Mutating a minibinder against an AGE family epimerase/isomerase

The target is an AGE family epimerase/isomerase from Eubacteriales, possibly a single domain of it.

Target sequence: MDAKYRIDTQENKKFMKDMTQSLLEFGKHFASPAGSAYYLGDDGTPCVDRPRETWITCRMAHVYSMGCMLGYPDSDKLVGKALKGLTGELRDKEFGGWYSGITSDGKILPNKQCYAHAFEILAASSAILARKIRFISCVPGNVDII

The site is largely helical. It includes a patch around target Met69 and Leu70, the loop residues Arg91 and Trp98, and a stretch from His117 to Ser137 that mixes hydrophobic and charged side chains. The binder has 75 residues and meets this site with helices 1 and 3 and its loops.

Starting binder: MSELSPEERAVALDFNARMAEYLRRMARASEEEQERIKQQIIADPVIAGGEATPEELELLKYALEHYMEYLRRRR

Modelled complex:
């Protein structure tokens, strides 16, 4: 591999970082008051007339956990909102698992999503990892965790 | 935006490698062993050390239980 490909790799890393930051800025308005995630329109505006869905909420927990690790402002608060939705209104506390979503007028979509377990594990594990990374960055003496 | 330090990258790689291995073991395991693996994950200080909140650990536990149910139905 010649040196040109290595240089191009560094330029590709910067491009991917810039795109990641743009996607984080785009998605930051996802959360309903209960924490569950809306679909986002082309400009990042929440589609409040569409259902709030578990898989989208899991995706936002993962995305903003990465934001925490990359230092994107307020990512920890955005993860918290997504987790509030997942442990709250989206959770089927009676029979286990998660509803697929909740409609704009409050109706539960009770059928469970067949492949949601991958998103759910990713959401939980990435939130834990992001917290560990931030803790390492703050040791020693940092007691005010953002 | 900052990049992860070498120490932070090493922690992330170790975390992800452990989780991937646990999930591979769980996919091949009996139901009894799947339960033991779940408990190992929850007790693993790399995964669930003191930095994790009760809410995060609860979510991980529920997600693993949901995955175990999926594996049982695939048999």
């Amino acid at each position: 591999m010649d040196a040109k490909y290595r240089i191009d790799t560094q330029e590709n890393k910067k491009f991917m970082k810039d795109m990641t930051q743009s996607l984080l800025e785009f998605g930051k308005h996802f959360a309903s008051p209960a924490g569950s995630a809306y679909y986002l329109g082309d400009d990042g505006t929440p589609c409040v007339d569409r259902p709030r869905e578990t898989w989208i909420t899991c995706r936002m927990a993962h995305v903003y956990s990465m934001g925490c690790m990359l230092g994107y402002p307020d990512s920890d608060k955005l993860v918290g909102k997504a987790l509030k939705g997942l442990t709250g209104e989206l959770r089927d506390k009676e029979f286990g698992g998660w509803y697929s979503g909740i409609t704009s007028d409050g109706k539960i979509l009770p059928n469970k999503q067949c492949y949601a377990h991958a998103f759910e594990i990713l959401a939980a594990s990435s939130a834990i990892l992001a917290r560990k990374i931030r803790f390492i960055s703050c040791v020693p003496g940092n007691v005010d965790i953002i | 935006m900052s990049e992860l330090s070498p120490e932070e990258r090493a922690v992330a790689l170790d975390f992800n490698a452990r989780m991937a291995e646990y999930l591979r073991r769980m996919a091949r395991a009996s139901e009894e062993e799947q339960e033991r693996i779940k408990q190992q994950i929850i007790a693993d200080p790399v995964i669930a050390g003191g930095e994790a909140t009760p809410e995060e650990l609860e979510l991980l536990k529920y997600a693993l239980e949901h995955y175990m149910e999926y594996l049982r139905r695939r048999r």

All structures and binding effects here are computed estimates that experiments would have to confirm. Mutations are always in the binder, and each design is compared with the reference, the best design so far.

1. Q: If I introduce A12I into the starting binder, does predicted binding go down?

A: No, it goes up. In helix 1, Ala12 touches only target Leu129, whereas isoleucine also reaches Met69 and Ile133, probably filling spare hydrophobic space. Elsewhere, binder Leu4 gains contact with target Leu70, and binder Glu55 loses its hydrogen bond to Thr87. This design becomes the reference.

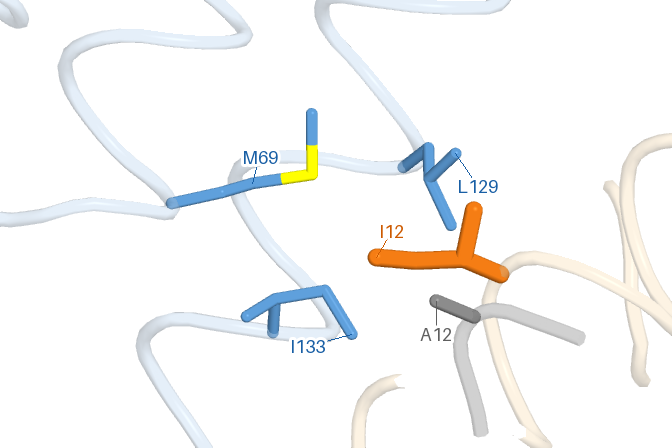
A12I beside target Met69, Leu129 and Ile133, with the old side chain gray, the new one orange and target residues blue. Dashes in these pictures mark polar contacts in a single prediction; a bond that most other predictions lack is treated as absent in the text.

2. Q: Tighter or looser predicted binding after I12A, P45E, E51R and Y62P?

A: Much looser, with no reliable placement on the target. The set undoes the isoleucine gain, reverses the charge paired with target Lys132 and replaces a ring against target Arg91 and Trp98 with helix-breaking proline. Any of these could contribute, and the reference stays.

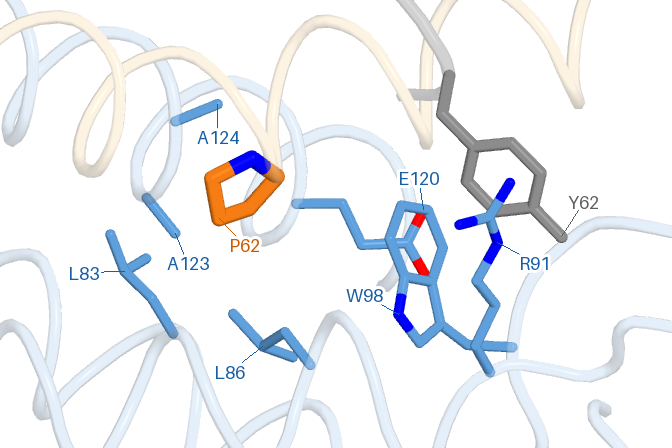
Y62P laid onto the reference pose, near target Arg91, Trp98 and Glu120.

3. Q: Can L4A be regarded as beneficial for predicted engagement of the target?

A: No, it is strongly detrimental, leaving the binding mode uncertain. Leu4, in the binder's opening loop, rests against target Met69 and Leu70. Alanine is presumably too short to cover this hydrophobic patch, so Leu4 stays.

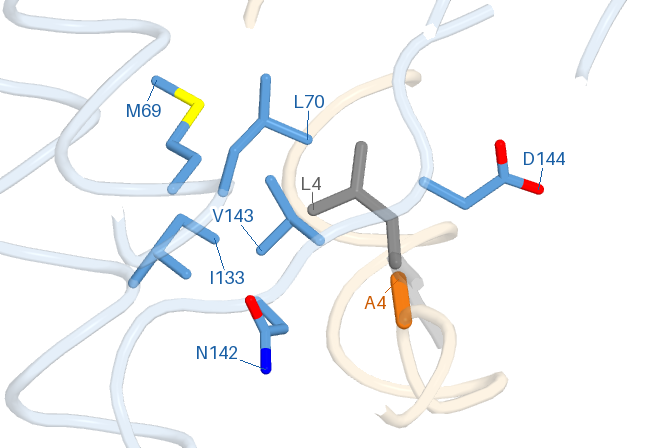
L4A near target Met69, Leu70 and Ile133.

4. Q: Is the I12K, E51K, E56A, L57M variant expected to hold onto the target as well as before?

A: No, far less well, and it finds no dependable position. Lys12 would bring charge into a hydrophobic patch, while the Glu51 and Glu56 mutations remove salt bridges to target Lys132 and Arg131. Binder Leu57 only grazes the target. The causes cannot be separated, and nothing is kept.

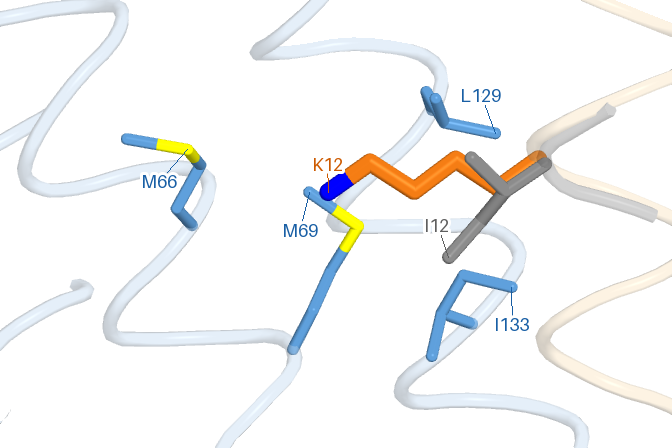
I12K laid onto the reference pose, among target Met69, Leu129 and Ile133.

5. Q: Up, down, or flat: how do R24G, L59F, Y62E and H66S together affect predicted binding?

A: Sharply down, with no convincing complex. Binder Leu59, Tyr62 and His66 all touch target Trp98 from helix 3, so that surface is heavily remodelled. Binder Arg24 has no lasting contact, though glycine could loosen helix 1. The reference stands.

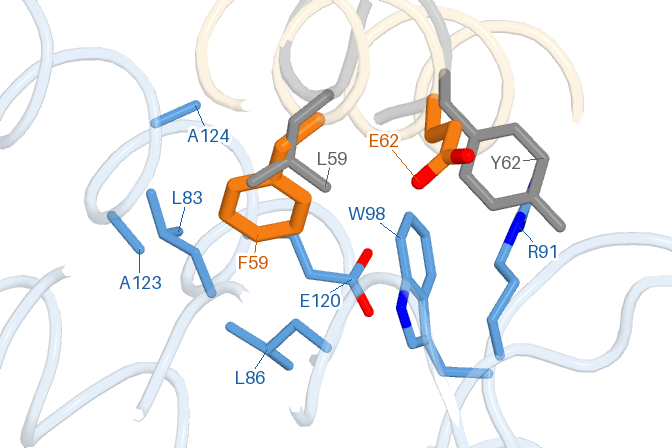
L59F and Y62E near target Arg91, Trp98 and Ala124.

6. Q: Could H66S alone boost the binder's predicted affinity?

A: No, it likely reduces it greatly, and the docking becomes uncertain. His66 lies against target Gly97 and Trp98 and hydrogen bonds to Glu120. Serine can hydrogen bond too, so the missing ring may be what matters. This mutation could suffice to explain the previous result, and His66 stays.

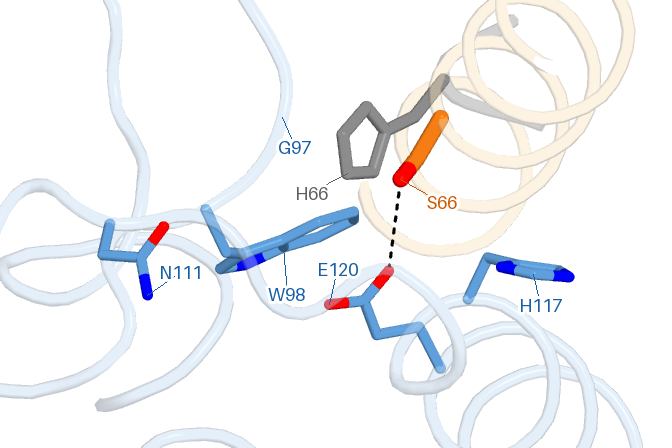
H66S near target Gly97, Trp98 and Glu120.

7. Q: If I introduce M1L and E58M, does predicted binding go down?

A: No, it rises greatly. Leu1 keeps methionine's backbone hydrogen bond to target Lys17 and its contacts with Thr20, Leu70 and Tyr72, and now also nestles against Lys17, Gln21 and Leu24. In helix 3, Glu58 only brushes target Arg91, whereas Met58 meets Thr87. Binder Ser2 gains a hydrogen bond to the target's Leu70 backbone, while binder Tyr62 loses its bonds to the target backbone. Better packing is a plausible cause, though neither mutation is isolated. Both enter the reference.

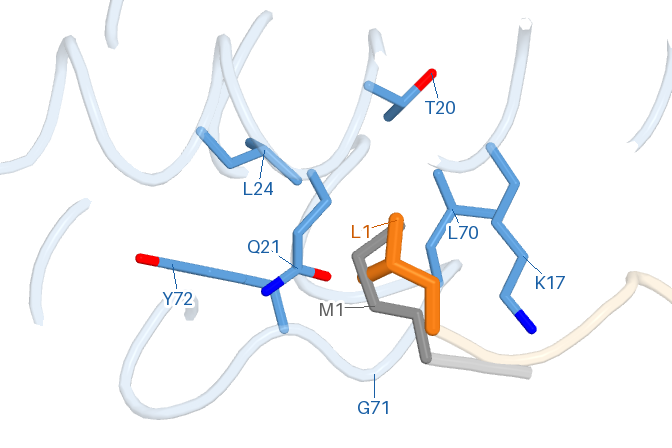
M1L beside target Lys17, Gln21, Leu24 and Leu70.

8. Q: Tighter or looser predicted binding after E8D, F15N, H66F and Y70W?

A: Far looser, without a trustworthy arrangement. Asn15 gives up a ring lying across target Ser125, Ile128, Leu129 and Lys132, and Phe66 cannot make histidine's hydrogen bond to target Glu120. Asp8 shortens a side chain by target Ile133, and Trp70 enlarges one by target His117. None is adopted.

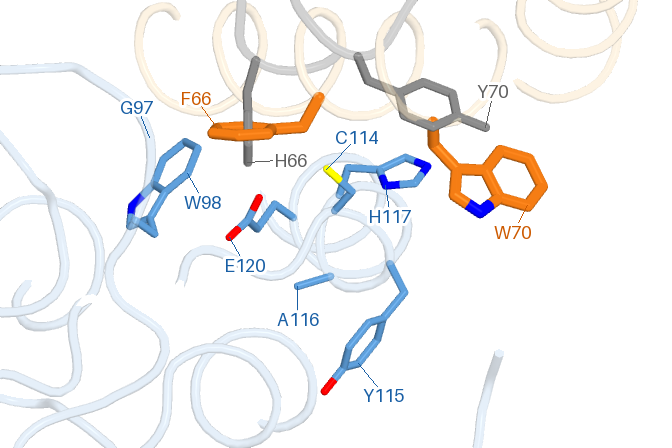
H66F and Y70W near target Trp98, His117 and Glu120.

9. Q: Can L1I, E51Q, E56K and Y70L together be regarded as beneficial in the prediction?

A: No, they are very detrimental, and no clear binding mode emerges. Lys56 would face target Arg131 with a like charge, and Gln51 cannot form a salt bridge to target Lys132. The other mutations reshape the binder's contacts at either end of the site. The reference is unchanged.

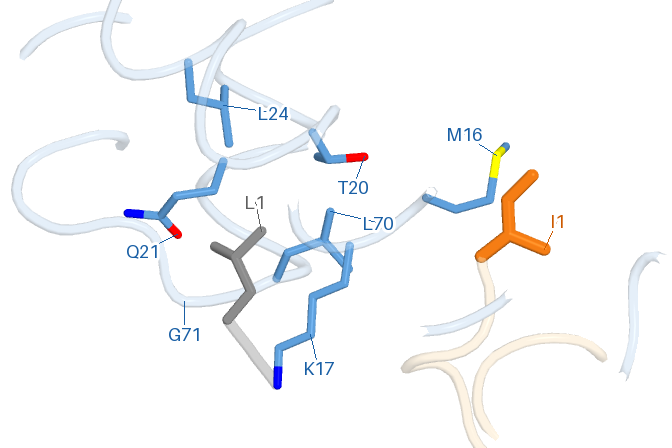
L1I laid onto the reference pose, near target Lys17, Gln21 and Leu70.

10. Q: Is the A63V variant expected to hold onto the target as well as before?

A: No, much less well, and its placement is unreliable. Ala63 in helix 3 sits against target Glu120 and Ile121. A branched side chain may be hard to accommodate with the present neighbours, though the contacts do not establish why. The reference stays.

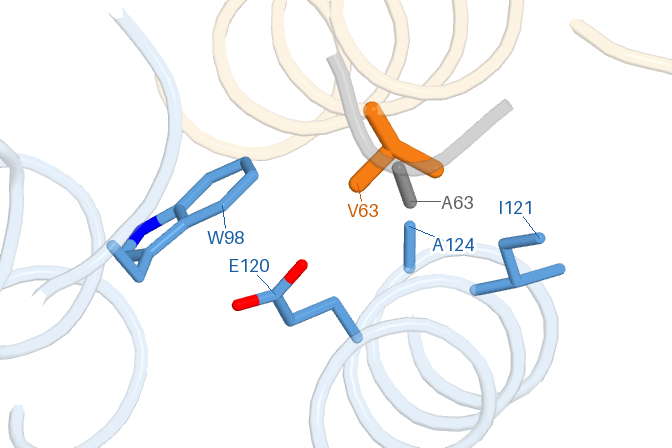
A63V among target Trp98, Glu120, Ile121 and Ala124.

11. Q: Up, down, or flat: how do D14E, E51D, Y62D and A63V together affect predicted binding?

A: Up. Asp62 keeps tyrosine's contacts with target Arg91 and Trp98 and adds a salt bridge to Arg91. Val63 extends alanine's reach to target Trp98 and Ala124. Asp51 loses the salt bridge to target Lys132, and binder position 14 still has no lasting contact. Since A63V alone is unfavorable, context matters: perhaps the smaller Asp62 lets valine settle. All four enter the reference.

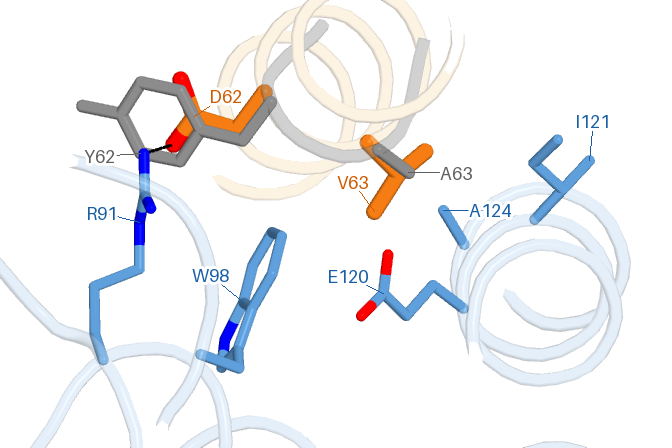
A63V and Y62D beside target Arg91, Trp98 and Ala124.

12. Q: Could E8T, V46E, E56I and D62Y boost predicted affinity?

A: No, they likely cut it sharply, leaving no credible complex. The salt bridges to target Arg131 and Arg91 both lose their acids, and binder Tyr62 again neighbours Val63. With binder positions 8 and 46 also changing, the blame cannot be assigned. Nothing carries forward.

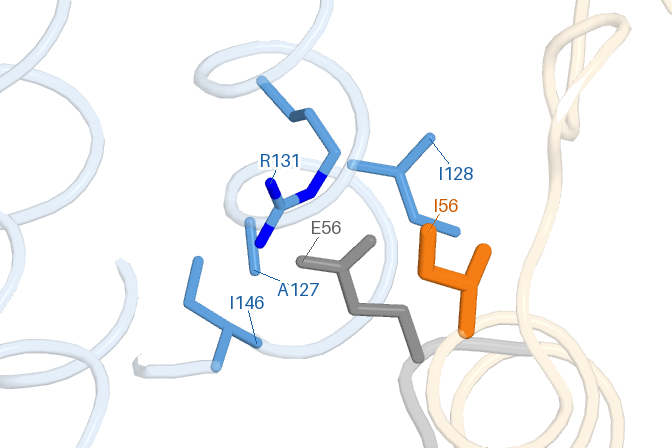
E56I laid onto the reference pose, near target Ile128 and Arg131.

13. Q: If I introduce E8I, E55G, E56L and L60I, does predicted binding go down?

A: Yes, it drops steeply, and the binder has no settled position. Leu56 cannot pair with target Arg131, and Ile60 shifts the branching against target Ala124 and Ile128. Binder Glu55 has no persistent contact, but glycine may destabilize helix 3. The reference stands.

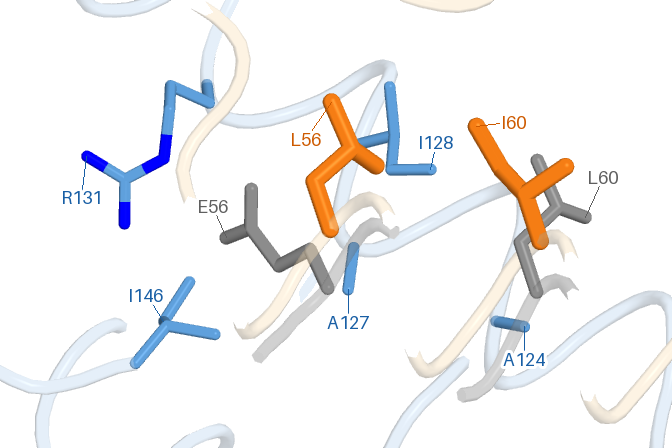
E56L and L60I laid onto the reference pose, near target Ala124, Ile128 and Arg131.

14. Q: Tighter or looser predicted binding after S30D?

A: Neither, really. This binder loop position stays off the interface with either side chain, which probably explains the indifference. A new contact between binder Tyr70 and target Cys114 brings no clear benefit, and Ser30 stays.

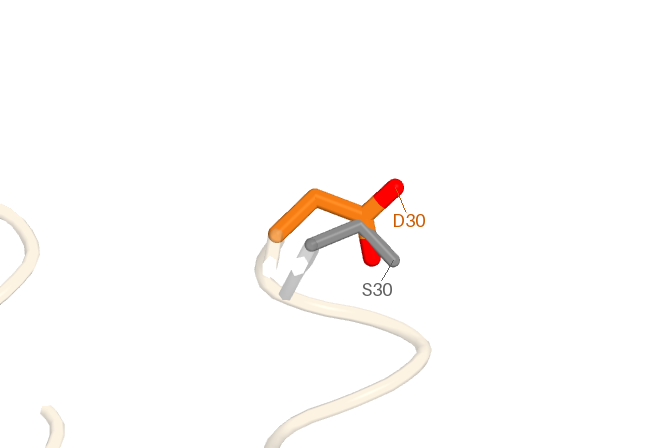
S30D, with no target residue close enough to be drawn.

15. Q: Can L23W, E56H, L59I and L60M together be regarded as beneficial in the prediction?

A: No, they are highly detrimental, and the docking is unresolved. The binder leucines fit against target Ile121, Trp98, Ala124 and Ile128, where being hydrophobic may not suffice if the shape differs. His56 also removes the acid facing target Arg131. The set is dropped.

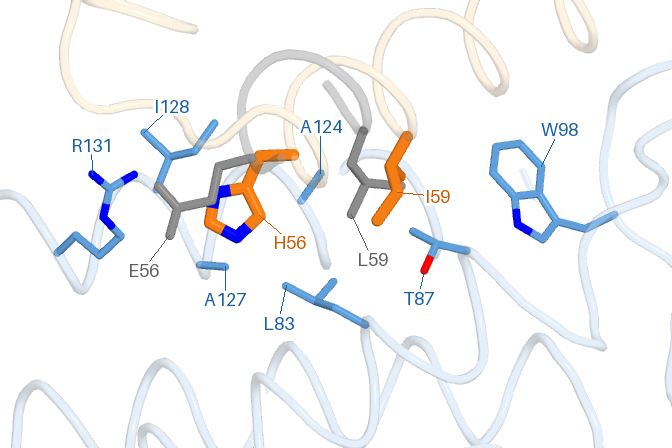
E56H and L59I near target Trp98, Ala124 and Arg131.

16. Q: Is the S2A, A52G, E56P, L60Y variant expected to hold onto the target as well as before?

A: No, far less well, with no reliable fit. Ala2 lacks the hydroxyl that bonds to the target's Leu70 backbone, and Gly52 lacks the methyl against target Ile128. Pro56 removes a salt bridge and may distort helix 3, while Tyr60 could crowd target Ala124. None is retained.

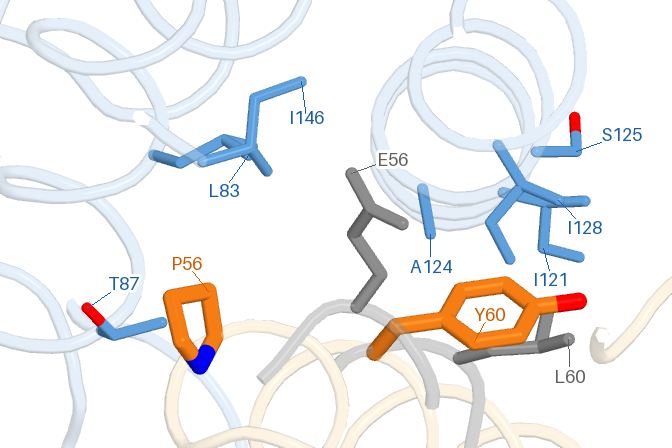
E56P and L60Y laid onto the reference pose, near target Ala124 and Ile128.

17. Q: Up, down, or flat: how do F15W and V46Q together affect predicted binding?

A: Far down, without a well-defined complex. Tryptophan may be too large for phenylalanine's place against target Ile128 and Leu129. Gln46 alters a binder loop whose backbone hydrogen bonds to target Lys132. Either could be responsible, and the reference stays.

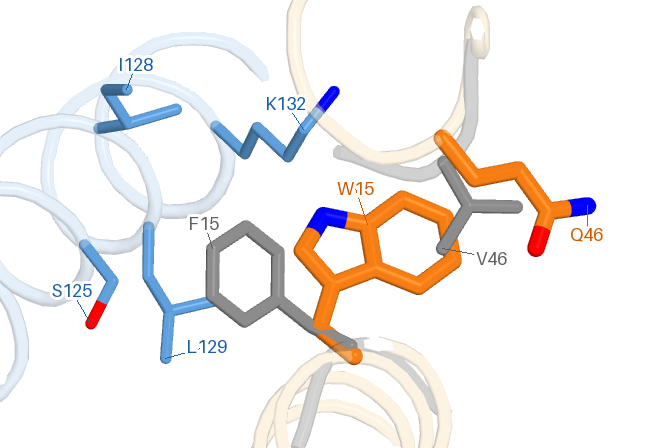
F15W and V46Q laid onto the reference pose, near target Ile128, Leu129 and Lys132.

18. Q: Could V46D boost predicted affinity?

A: No, it likely lowers it greatly, and the placement becomes doubtful. An acid near target Lys132 looks attractive, but Val46 bonds to it through the backbone, so the contacts do not explain the loss. Valine may support the loop's shape, which would also fit the designs with glutamate or glutamine here. Val46 stays.

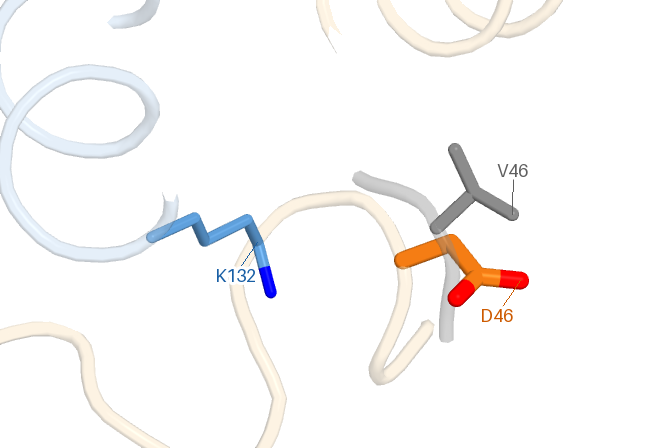
V46D beside target Lys132.

19. Q: If I introduce L1M, T53S, V63A and H66S, does predicted binding go down?

A: Yes, it drops greatly, although the binder still docks. Met1 loses target Leu24, Ser53 only skims Arg131, and Ala63 loses Trp98 and Ala124. Ser66 keeps the hydrogen bond to target Glu120 but gives up Gly97, Trp98 and His117. Thinner packing probably underlies the loss, and the reference stands.

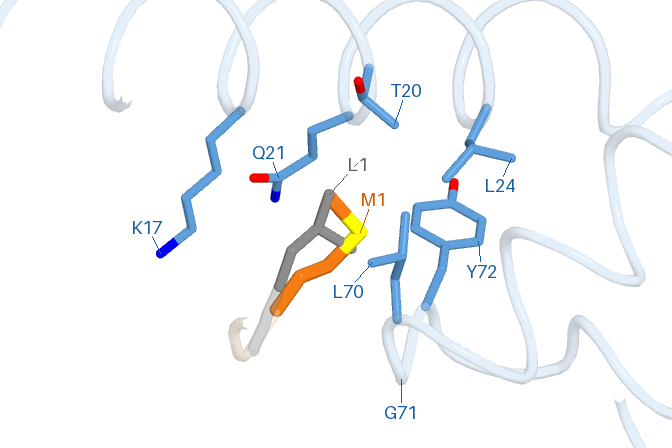
L1M beside target Lys17, Leu24 and Leu70.

The best overall is design 11, predicted to bind far better than the start. It carries M1L, A12I, D14E, E51D, E58M, Y62D and A63V.

Final binder: LSELSPEERAVILEFNARMAEYLRRMARASEEEQERIKQQIIADPVIAGGDATPEELMLLKDVLEHYMEYLRRRR

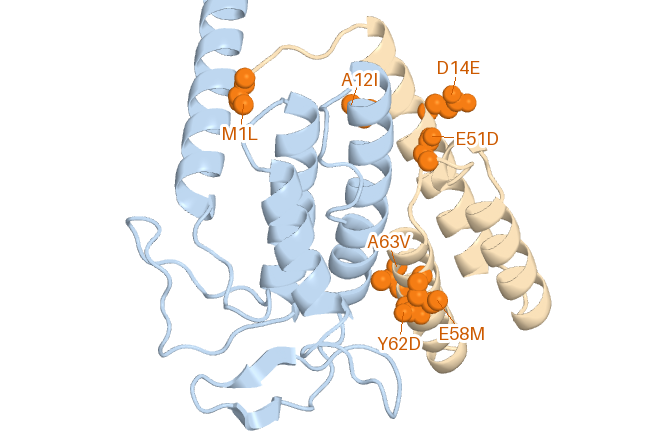
The final complex, with the target pale blue, the binder pale orange and side chains that differ from the start as orange spheres.

The predictions favor hydrophobic cover around target Met69, Leu70, Leu129 and Ile133, supplied by binder Leu1, Leu4 and Ile12. Along helix 3 they favor His66, with its ring against target Trp98 and a hydrogen bond to Glu120, and Asp62 facing target Arg91. Val63 is favored only in company with other mutations.

The favored design also keeps binder Phe15, Leu59 and Leu60 against the target stretch from Ala124 to Leu129, and Glu56 paired with target Arg131. Every design replacing these does much worse, although none is tested alone. The salt bridge from binder position 51 appears dispensable, and position 30 tolerates aspartate.

The predictions argue against shrinking binder Leu4 or His66, putting aspartate at position 46, or introducing Val63 alone beside Tyr62. Less directly, they discourage charge at binder position 12 and proline or glycine within the helices.